User: The target is the chemotaxis phosphatase CheX-like domain-containing protein from a Deltaproteobacteria bacterium.

Target sequence: MSLRNSWGRNFQGMRDLIRQIFPEIMEKMFFMVPEELEGGTLMPRGDFVAEITLQGEREITVRILVPESLASAMAKNLLPDEEPSGERLKDILKELANMLGGNLIVSLGSGWKLGLPRVYEGVEAFGLIGGIEPALEYDIDGEPLAIYLEE

Starting minibinder: SVNWDVFGLEGIFDVDLVHRTDRKSREIREALHREYGGDPRLEKEMLKASLRALKDDYFAQARAIEAANQ

In silico complex, binder last:
Amino acid sequence: MSLRNSWGRNFQGMRDLIRQIFPEIMEKMFFMVPEELEGGTLMPRGDFVAEITLQGEREITVRILVPESLASAMAKNLLPDEEPSGERLKDILKELANMLGGNLIVSLGSGWKLGLPRVYEGVEAFGLIGGIEPALEYDIDGEPLAIYLEE
Amino acid sequence: SVNWDVFGLEGIFDVDLVHRTDRKSREIREALHREYGGDPRLEKEMLKASLRALKDDYFAQARAIEAANQ
């Protein structure tokens, strides 16, 4: 443990940036207040995985696991008179990933590039996060949301 | 603070409305912290209530913009 270099803990800096950025995005785009959980949930509930890559001195992949019920509530906060389609839910989650990744890039500085967001569901989504411990976990209006970092 | 310059990848959001919402949200957070900062649980509950009101204002403005563009 103590022999892991500071790079073995380099996601601590990324986690701190996410702690500052992600709640503001949820509040200002979706009018929701995330509450951070202690973590340790290896298989949190979720239906969609939103993904975006950050490319610089290395490649970092950010993934967000979101239950369909939470994605629907997010969409309804933007378009209250409509029942959102699955494609609308995916578009909203792409924008969430883009905003989170874009703000991380700004904080990481020059030499970093932002990839295009993607959204996965079903078995494919589960395969992306299976066996990986979340970097951060949140409760949002009684729904879980987990954020993953992978190098 | 969140950088909104990357906003609008899918064209889902009105950028001008988001910037106005961002300014109002900062003012709300500062006021709530000033008044309720000694009780973080109450401060958070008041924030949730304030954000519901802010959402209603956002929709009213979005509808007004749509009407003006007809």

All structures and outcomes here are computed predictions, not measurements.

What does Lys48→Arg, in the binder's second helix, do in the first trial?

Reply: Predicted binding is reduced. Lys48 rests against target Val33 and forms a salt bridge with Glu35. Arginine keeps the charge, yet the binder can no longer be placed reliably, so charge alone seems insufficient here. The starting design remains the template for further mutations.

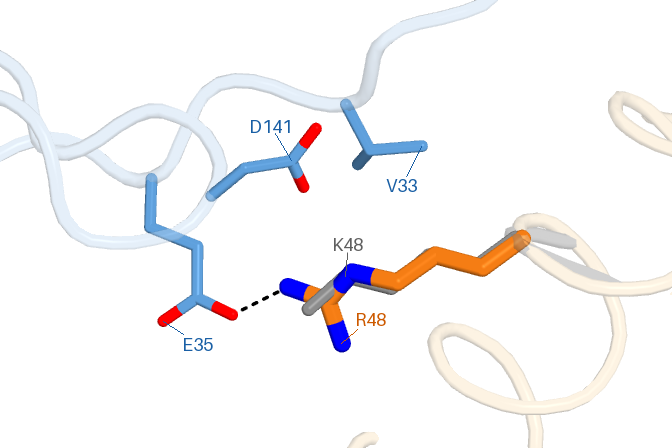
Lys48→Arg, with the old side chain gray, the new one orange, and target Val33, Glu35 and Asp141 blue. The close-ups each come from a single predicted structure, whose polar contacts are dashed; the text counts only contacts that most of the models share.

User: What about Ser1→Tyr in the binder's opening loop, with Arg26→Tyr in its first helix?

Reply: Predicted binding is unchanged, so the template stays. Either residue at position 1 only grazes target Glu24 and Asn103. Tyr26 removes a positive charge near target Lys28 but finds no lasting partner, and the binder's loop loses contact with target Gly102 and Ile92.

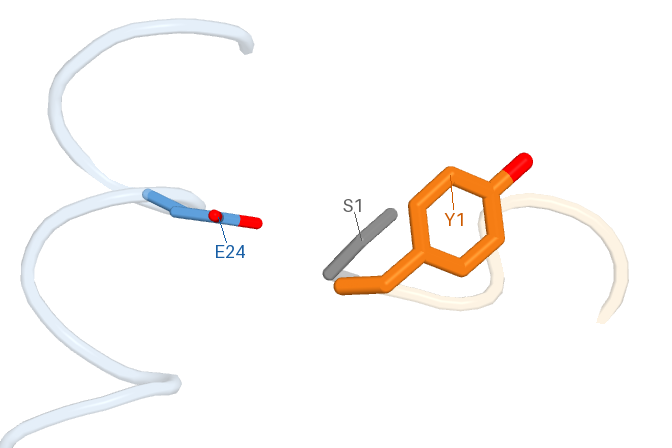
Ser1→Tyr beside target Glu24.

User: And Asn3→Trp, in that loop?

Reply: It is expected to hurt and is not kept. Asn3 makes a backbone hydrogen bond to target Asn103 and touches Val106. Tryptophan lies against target Ile25 instead, the binder shifts, and its Val2 loses target Glu24 and Ile25. Accommodating the large ring may displace the loop.

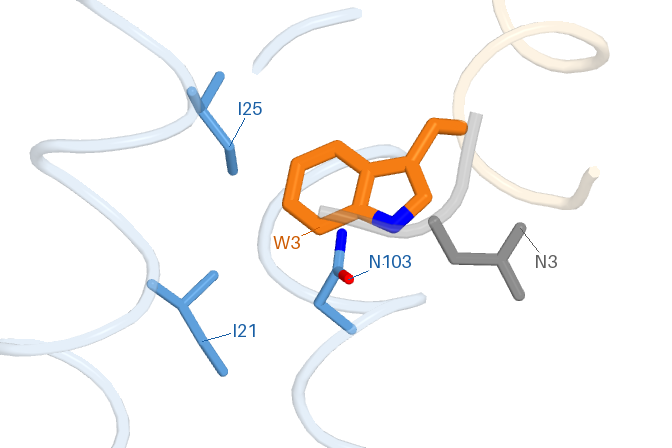
Asn3→Trp near target Ile21, Ile25 and Asn103, with the old binder overlaid on the new pose.

User: How does Lys55→Phe, in the second helix, fare?

Reply: Predicted binding is greatly reduced, so lysine stays. It sits against target Phe31 and hydrogen-bonds to Asn77. A phenyl ring cannot make that bond, which may contribute, though the new complex is too uncertain to interpret.

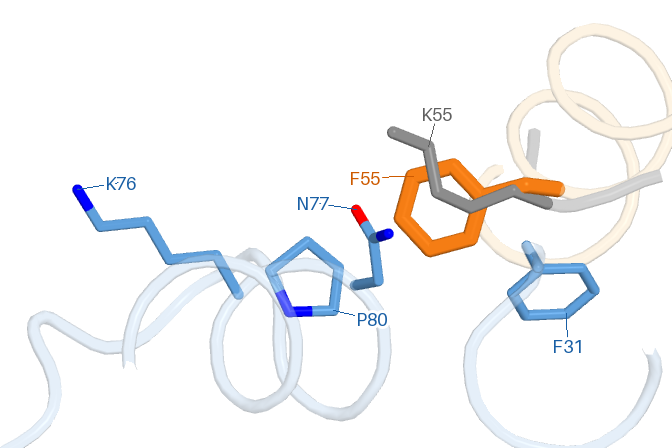
Lys55→Phe with target Phe31, Lys76, Asn77 and Pro80.

User: What if the loop takes Val2→Ser and Leu9→Tyr?

Reply: The pair is expected to hurt and is dropped. Ser2 gives up valine's packing against target Glu24 and Ile25, while Tyr9 touches target Glu95 but loses leucine's backbone bond to it and its contacts with Asn98 and Pro117. Either mutation could be loosening the loop.

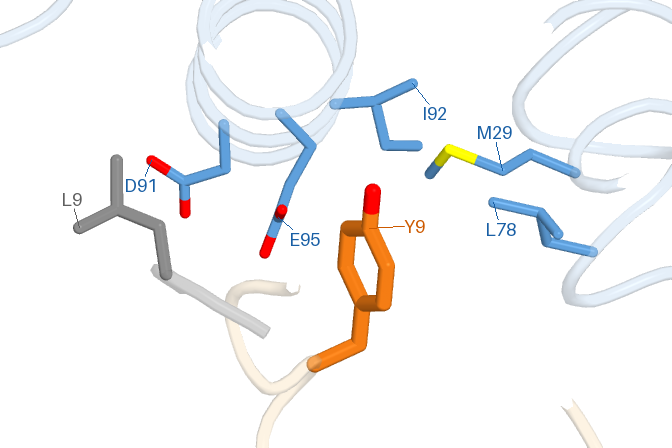
Leu9→Tyr near target Met29, Leu78, Asp91, Ile92 and Glu95, with the old binder overlaid on the new pose.

User: And Lys44→Arg with Leu51→Phe, in the second helix?

Reply: Together they reduce predicted binding, and the template stands. Lys44 meets target Val33 and Glu35, while Leu51 meets target Glu27 and Phe31. Larger side chains may crowd this patch, but the variant has no dependable binding geometry and neither mutation can be singled out.

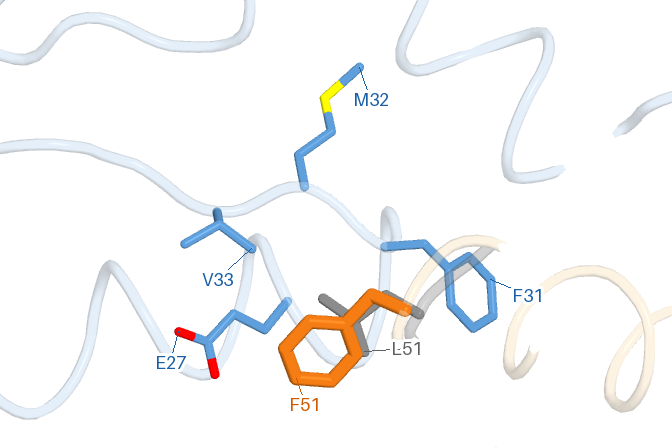
Leu51→Phe with target Glu27, Phe31, Met32 and Val33.

User: What does Ser25→Tyr do in the first helix?

Reply: Predicted binding is greatly improved, and this becomes the template. Serine reaches only target Lys28, whereas tyrosine spans Glu24, Glu27 and Lys28 and hydrogen-bonds to Glu27. Its ring and hydroxyl probably suit these long target side chains, which have nonpolar stems and charged tips. Elsewhere, binder Lys44 gains a salt bridge to target Glu35, although the loop sheds some packing.

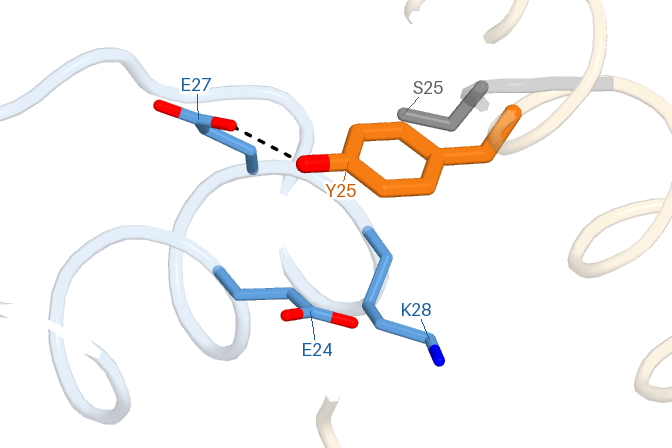
Ser25→Tyr with target Glu24, Glu27 and Lys28.

User: How about Asp22→Gly in the first helix and Phe59→Gln in the second?

Reply: The pair is expected to help, and both join the template. Gly22 gives up a salt bridge to target Lys28. Phe59 lies against target Asn77 and Pro80; glutamine keeps the Pro80 contact and hydrogen-bonds to Asn77's backbone. Binder Val18 also reaches target Met29, while binder Lys55 loses its hydrogen bond. A polar residue may suit position 59, but the trial does not separate the mutations.

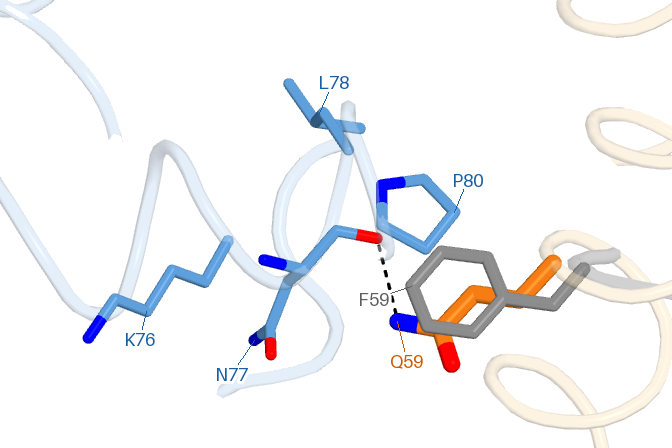
Phe59→Gln with target Lys76, Asn77, Leu78 and Pro80.

User: What about Val6→Ile in the loop, with Lys44→Met?

Reply: They leave predicted binding unchanged, and neither is kept. Val6 has no stable partner here, and isoleucine only brushes target Val106. Met44 still touches target Glu35 but loses the salt bridge and the Val33 contact, suggesting that this bridge is dispensable.

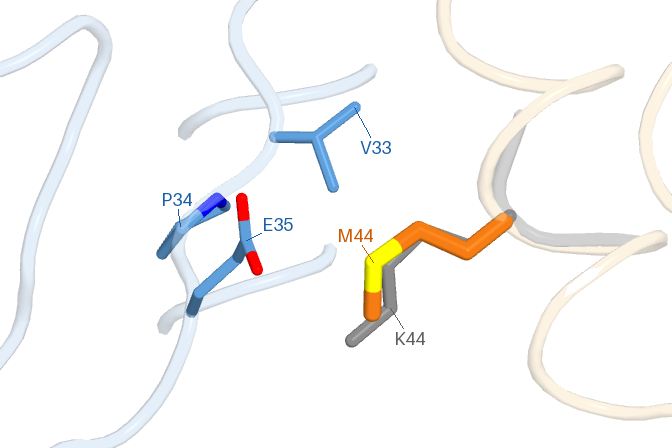
Lys44→Met with target Val33, Pro34 and Glu35.

User: And Asn3→Thr, with Arg63→Thr late in the second helix?

Reply: No change in binding is predicted, so the template holds. Thr3 keeps the backbone bond to target Asn103 and adds a side-chain hydrogen bond. Thr63 loses arginine's salt bridge to target Asp81 and scarcely reaches Pro80. Gain and loss may cancel, or both may be minor.

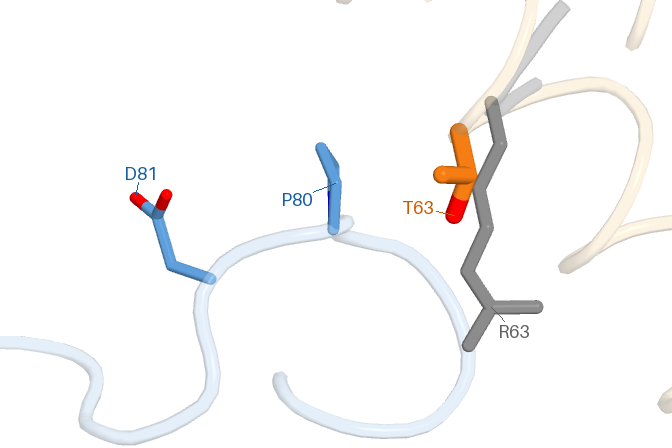
Arg63→Thr with target Pro80 and Asp81.

User: What happens with Trp4→Val and Ile12→Tyr, both in the loop?

Reply: Predicted binding is unchanged, as is the template. Valine keeps tryptophan's contacts with target Lys28 and Met29 and adds Met99, so a large ring seems unnecessary. Ile12 touches target Asp91; tyrosine hydrogen-bonds to it and reaches Leu79 and Arg88, without a net benefit.

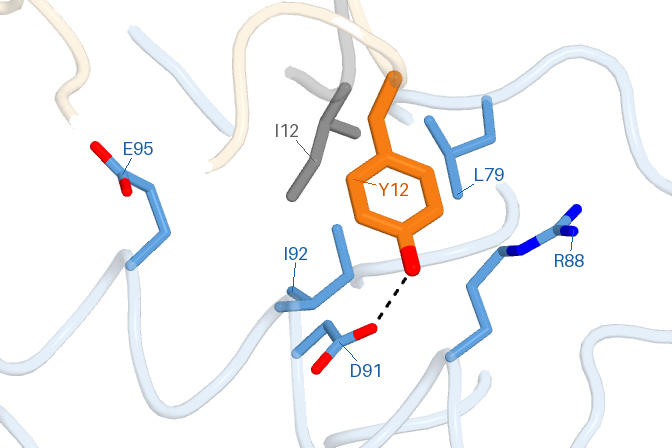
Ile12→Tyr with target Leu79, Arg88, Asp91, Ile92 and Glu95.

User: How do Tyr25→Lys and Lys55→Phe fare together?

Reply: They are expected to hurt badly and are discarded. No reliable placement emerges. Lysine replaces the ring spanning target Glu24, Glu27 and Lys28, while phenylalanine alters the spot facing target Phe31 and Asn77. Lys55→Phe alone is very damaging in the earlier prediction, so the share due to Lys25 is unknown.

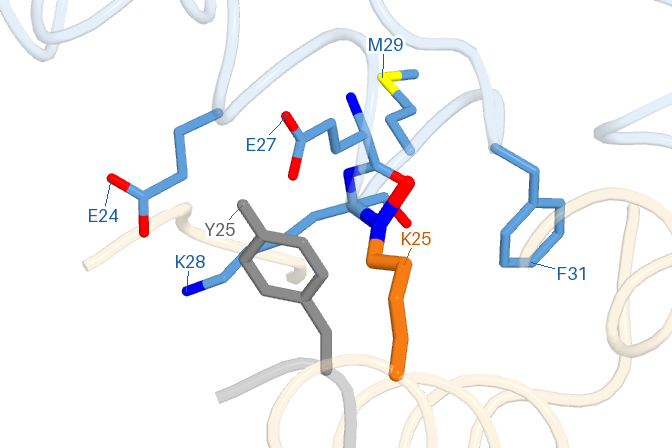
Tyr25→Lys with target Glu24, Glu27, Lys28, Met29 and Phe31.

User: What does the charge reversal Arg26→Asp do?

Reply: It leaves predicted binding unchanged, and arginine stays. In this template Arg26 pairs with target Glu24. Aspartate pairs with target Lys28 instead but sits near Glu24's like charge. With both signs nearby, this surface apparently accepts either.

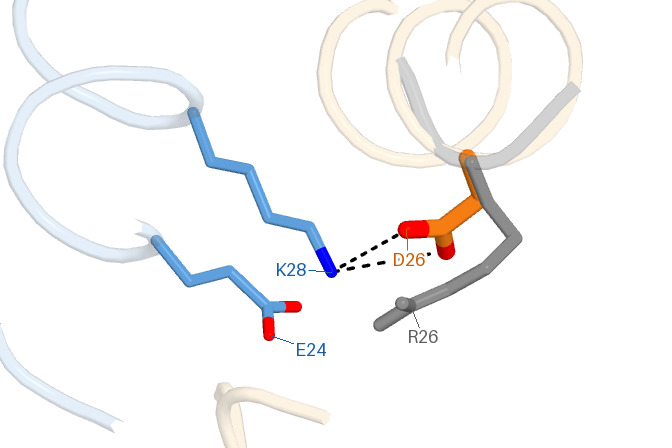
Arg26→Asp with target Glu24 and Lys28.

User: And Trp4→Leu, with Arg23→Glu in the first helix?

Reply: The pair is expected to be neutral and is not adopted. Leucine, like valine, keeps target Lys28 and Met29 and adds Met99. Binder position 23 has no persistent target contact with either charge. The salt bridges from binder Arg26 and Arg63 disappear, perhaps offsetting the added packing.

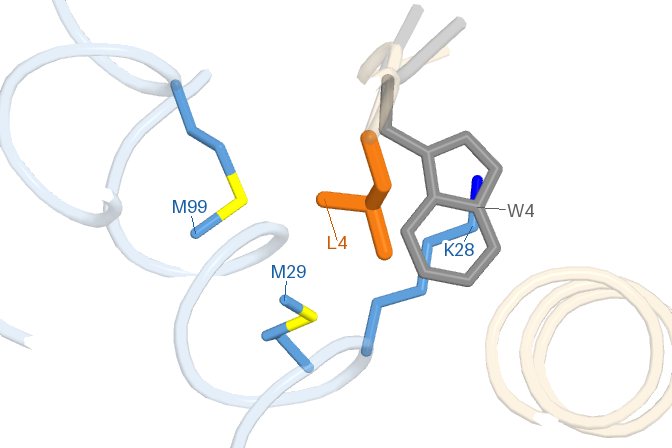
Trp4→Leu with target Lys28, Met29 and Met99.

User: What about Trp4→Leu with Phe7→Lys in the loop?

Reply: Again predicted binding is unchanged, and the template stays. Leu4 makes the same contacts as in the previous trial. Phe7 leans on target Asn98, whereas lysine only skims Glu95, suggesting that this ring is not essential.

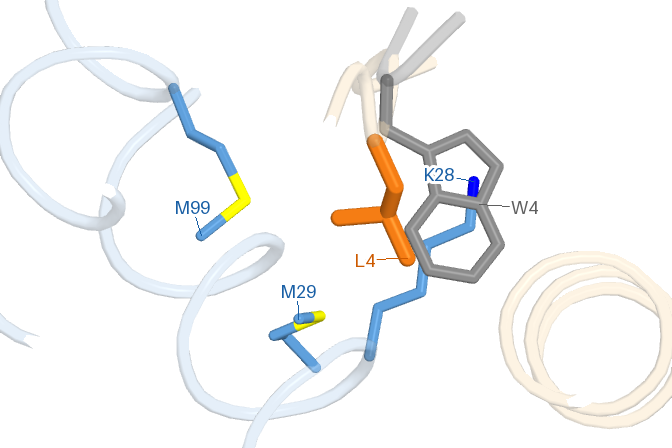
Trp4→Leu beside target Lys28, Met29 and Met99.

User: And Trp4→Leu with Phe13→Ile in the loop?

Reply: Predicted binding is improved, and both enter the template. Leu4 again adds target Met99, and Ile13 touches target Leu78 as phenylalanine does. Binder Val6, Leu9 and Ile12 gain target Met29, Ile92 and Arg88 respectively, although binder Gln59 loses target Asn77 and Pro80. Smaller side chains may let the loop settle better. The other Leu4 trials are neutral, which points to Ile13 or the combination, but Ile13 is never tested alone.

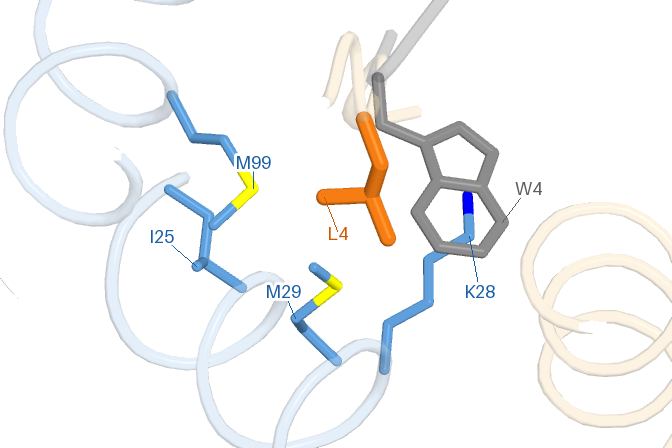
Trp4→Leu with target Ile25, Lys28, Met29 and Met99.

User: Which design is best overall?

Reply: The one carrying Trp4→Leu, Phe13→Ile, Asp22→Gly, Ser25→Tyr and Phe59→Gln. Its predicted binding is greatly improved over the start, and its interface is modelled with confidence.

Final sequence: SVNLDVFGLEGIIDVDLVHRTGRKYREIREALHREYGGDPRLEKEMLKASLRALKDDYQAQARAIEAANQ

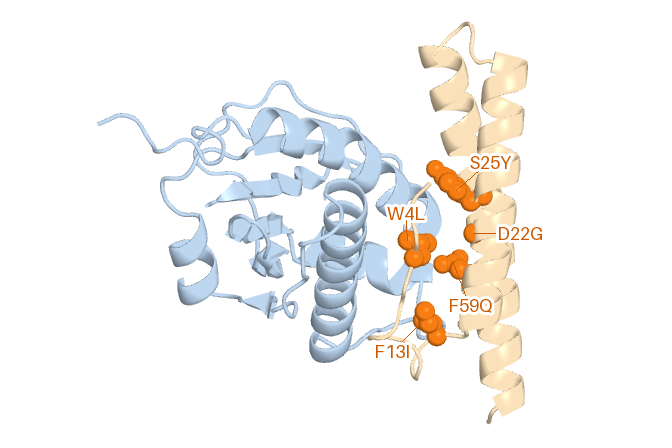
The final complex, with the target pale blue, the binder pale orange and side chains that differ from the start as orange spheres.

User: What does this target want from a binder?

Reply: The predictions most clearly favor tyrosine at binder position 25, covering target Glu24, Glu27 and Lys28 and hydrogen-bonding to Glu27.

In the binder's loop, they favor a set of moderately sized aliphatic side chains: Val2 against target Ile21 and Glu24, Leu4 against target Met29 and Met99, Leu9 against target Ile92, and Ile13 against target Leu78. Backbone hydrogen bonds to target Glu24, Lys28, Glu95 and Asn103 accompany this packing.

Binder Thr21, Leu51, Leu54, Lys55 and Tyr58 surround target Phe31, while binder Lys48 pairs with target Glu35. Binder Gln59, favored together with Gly22, ends up hydrogen-bonded to the backbone of target Lys76. Charges at binder positions 23, 26, 44 and 63 appear more negotiable.

The predictions argue against Lys55→Phe above all, and also against Lys48→Arg, Asn3→Trp, Val2→Ser with Leu9→Tyr, and Lys44→Arg with Leu51→Phe. They favor added bulk at position 25 while keeping the existing side chains around target Phe31 and Val33.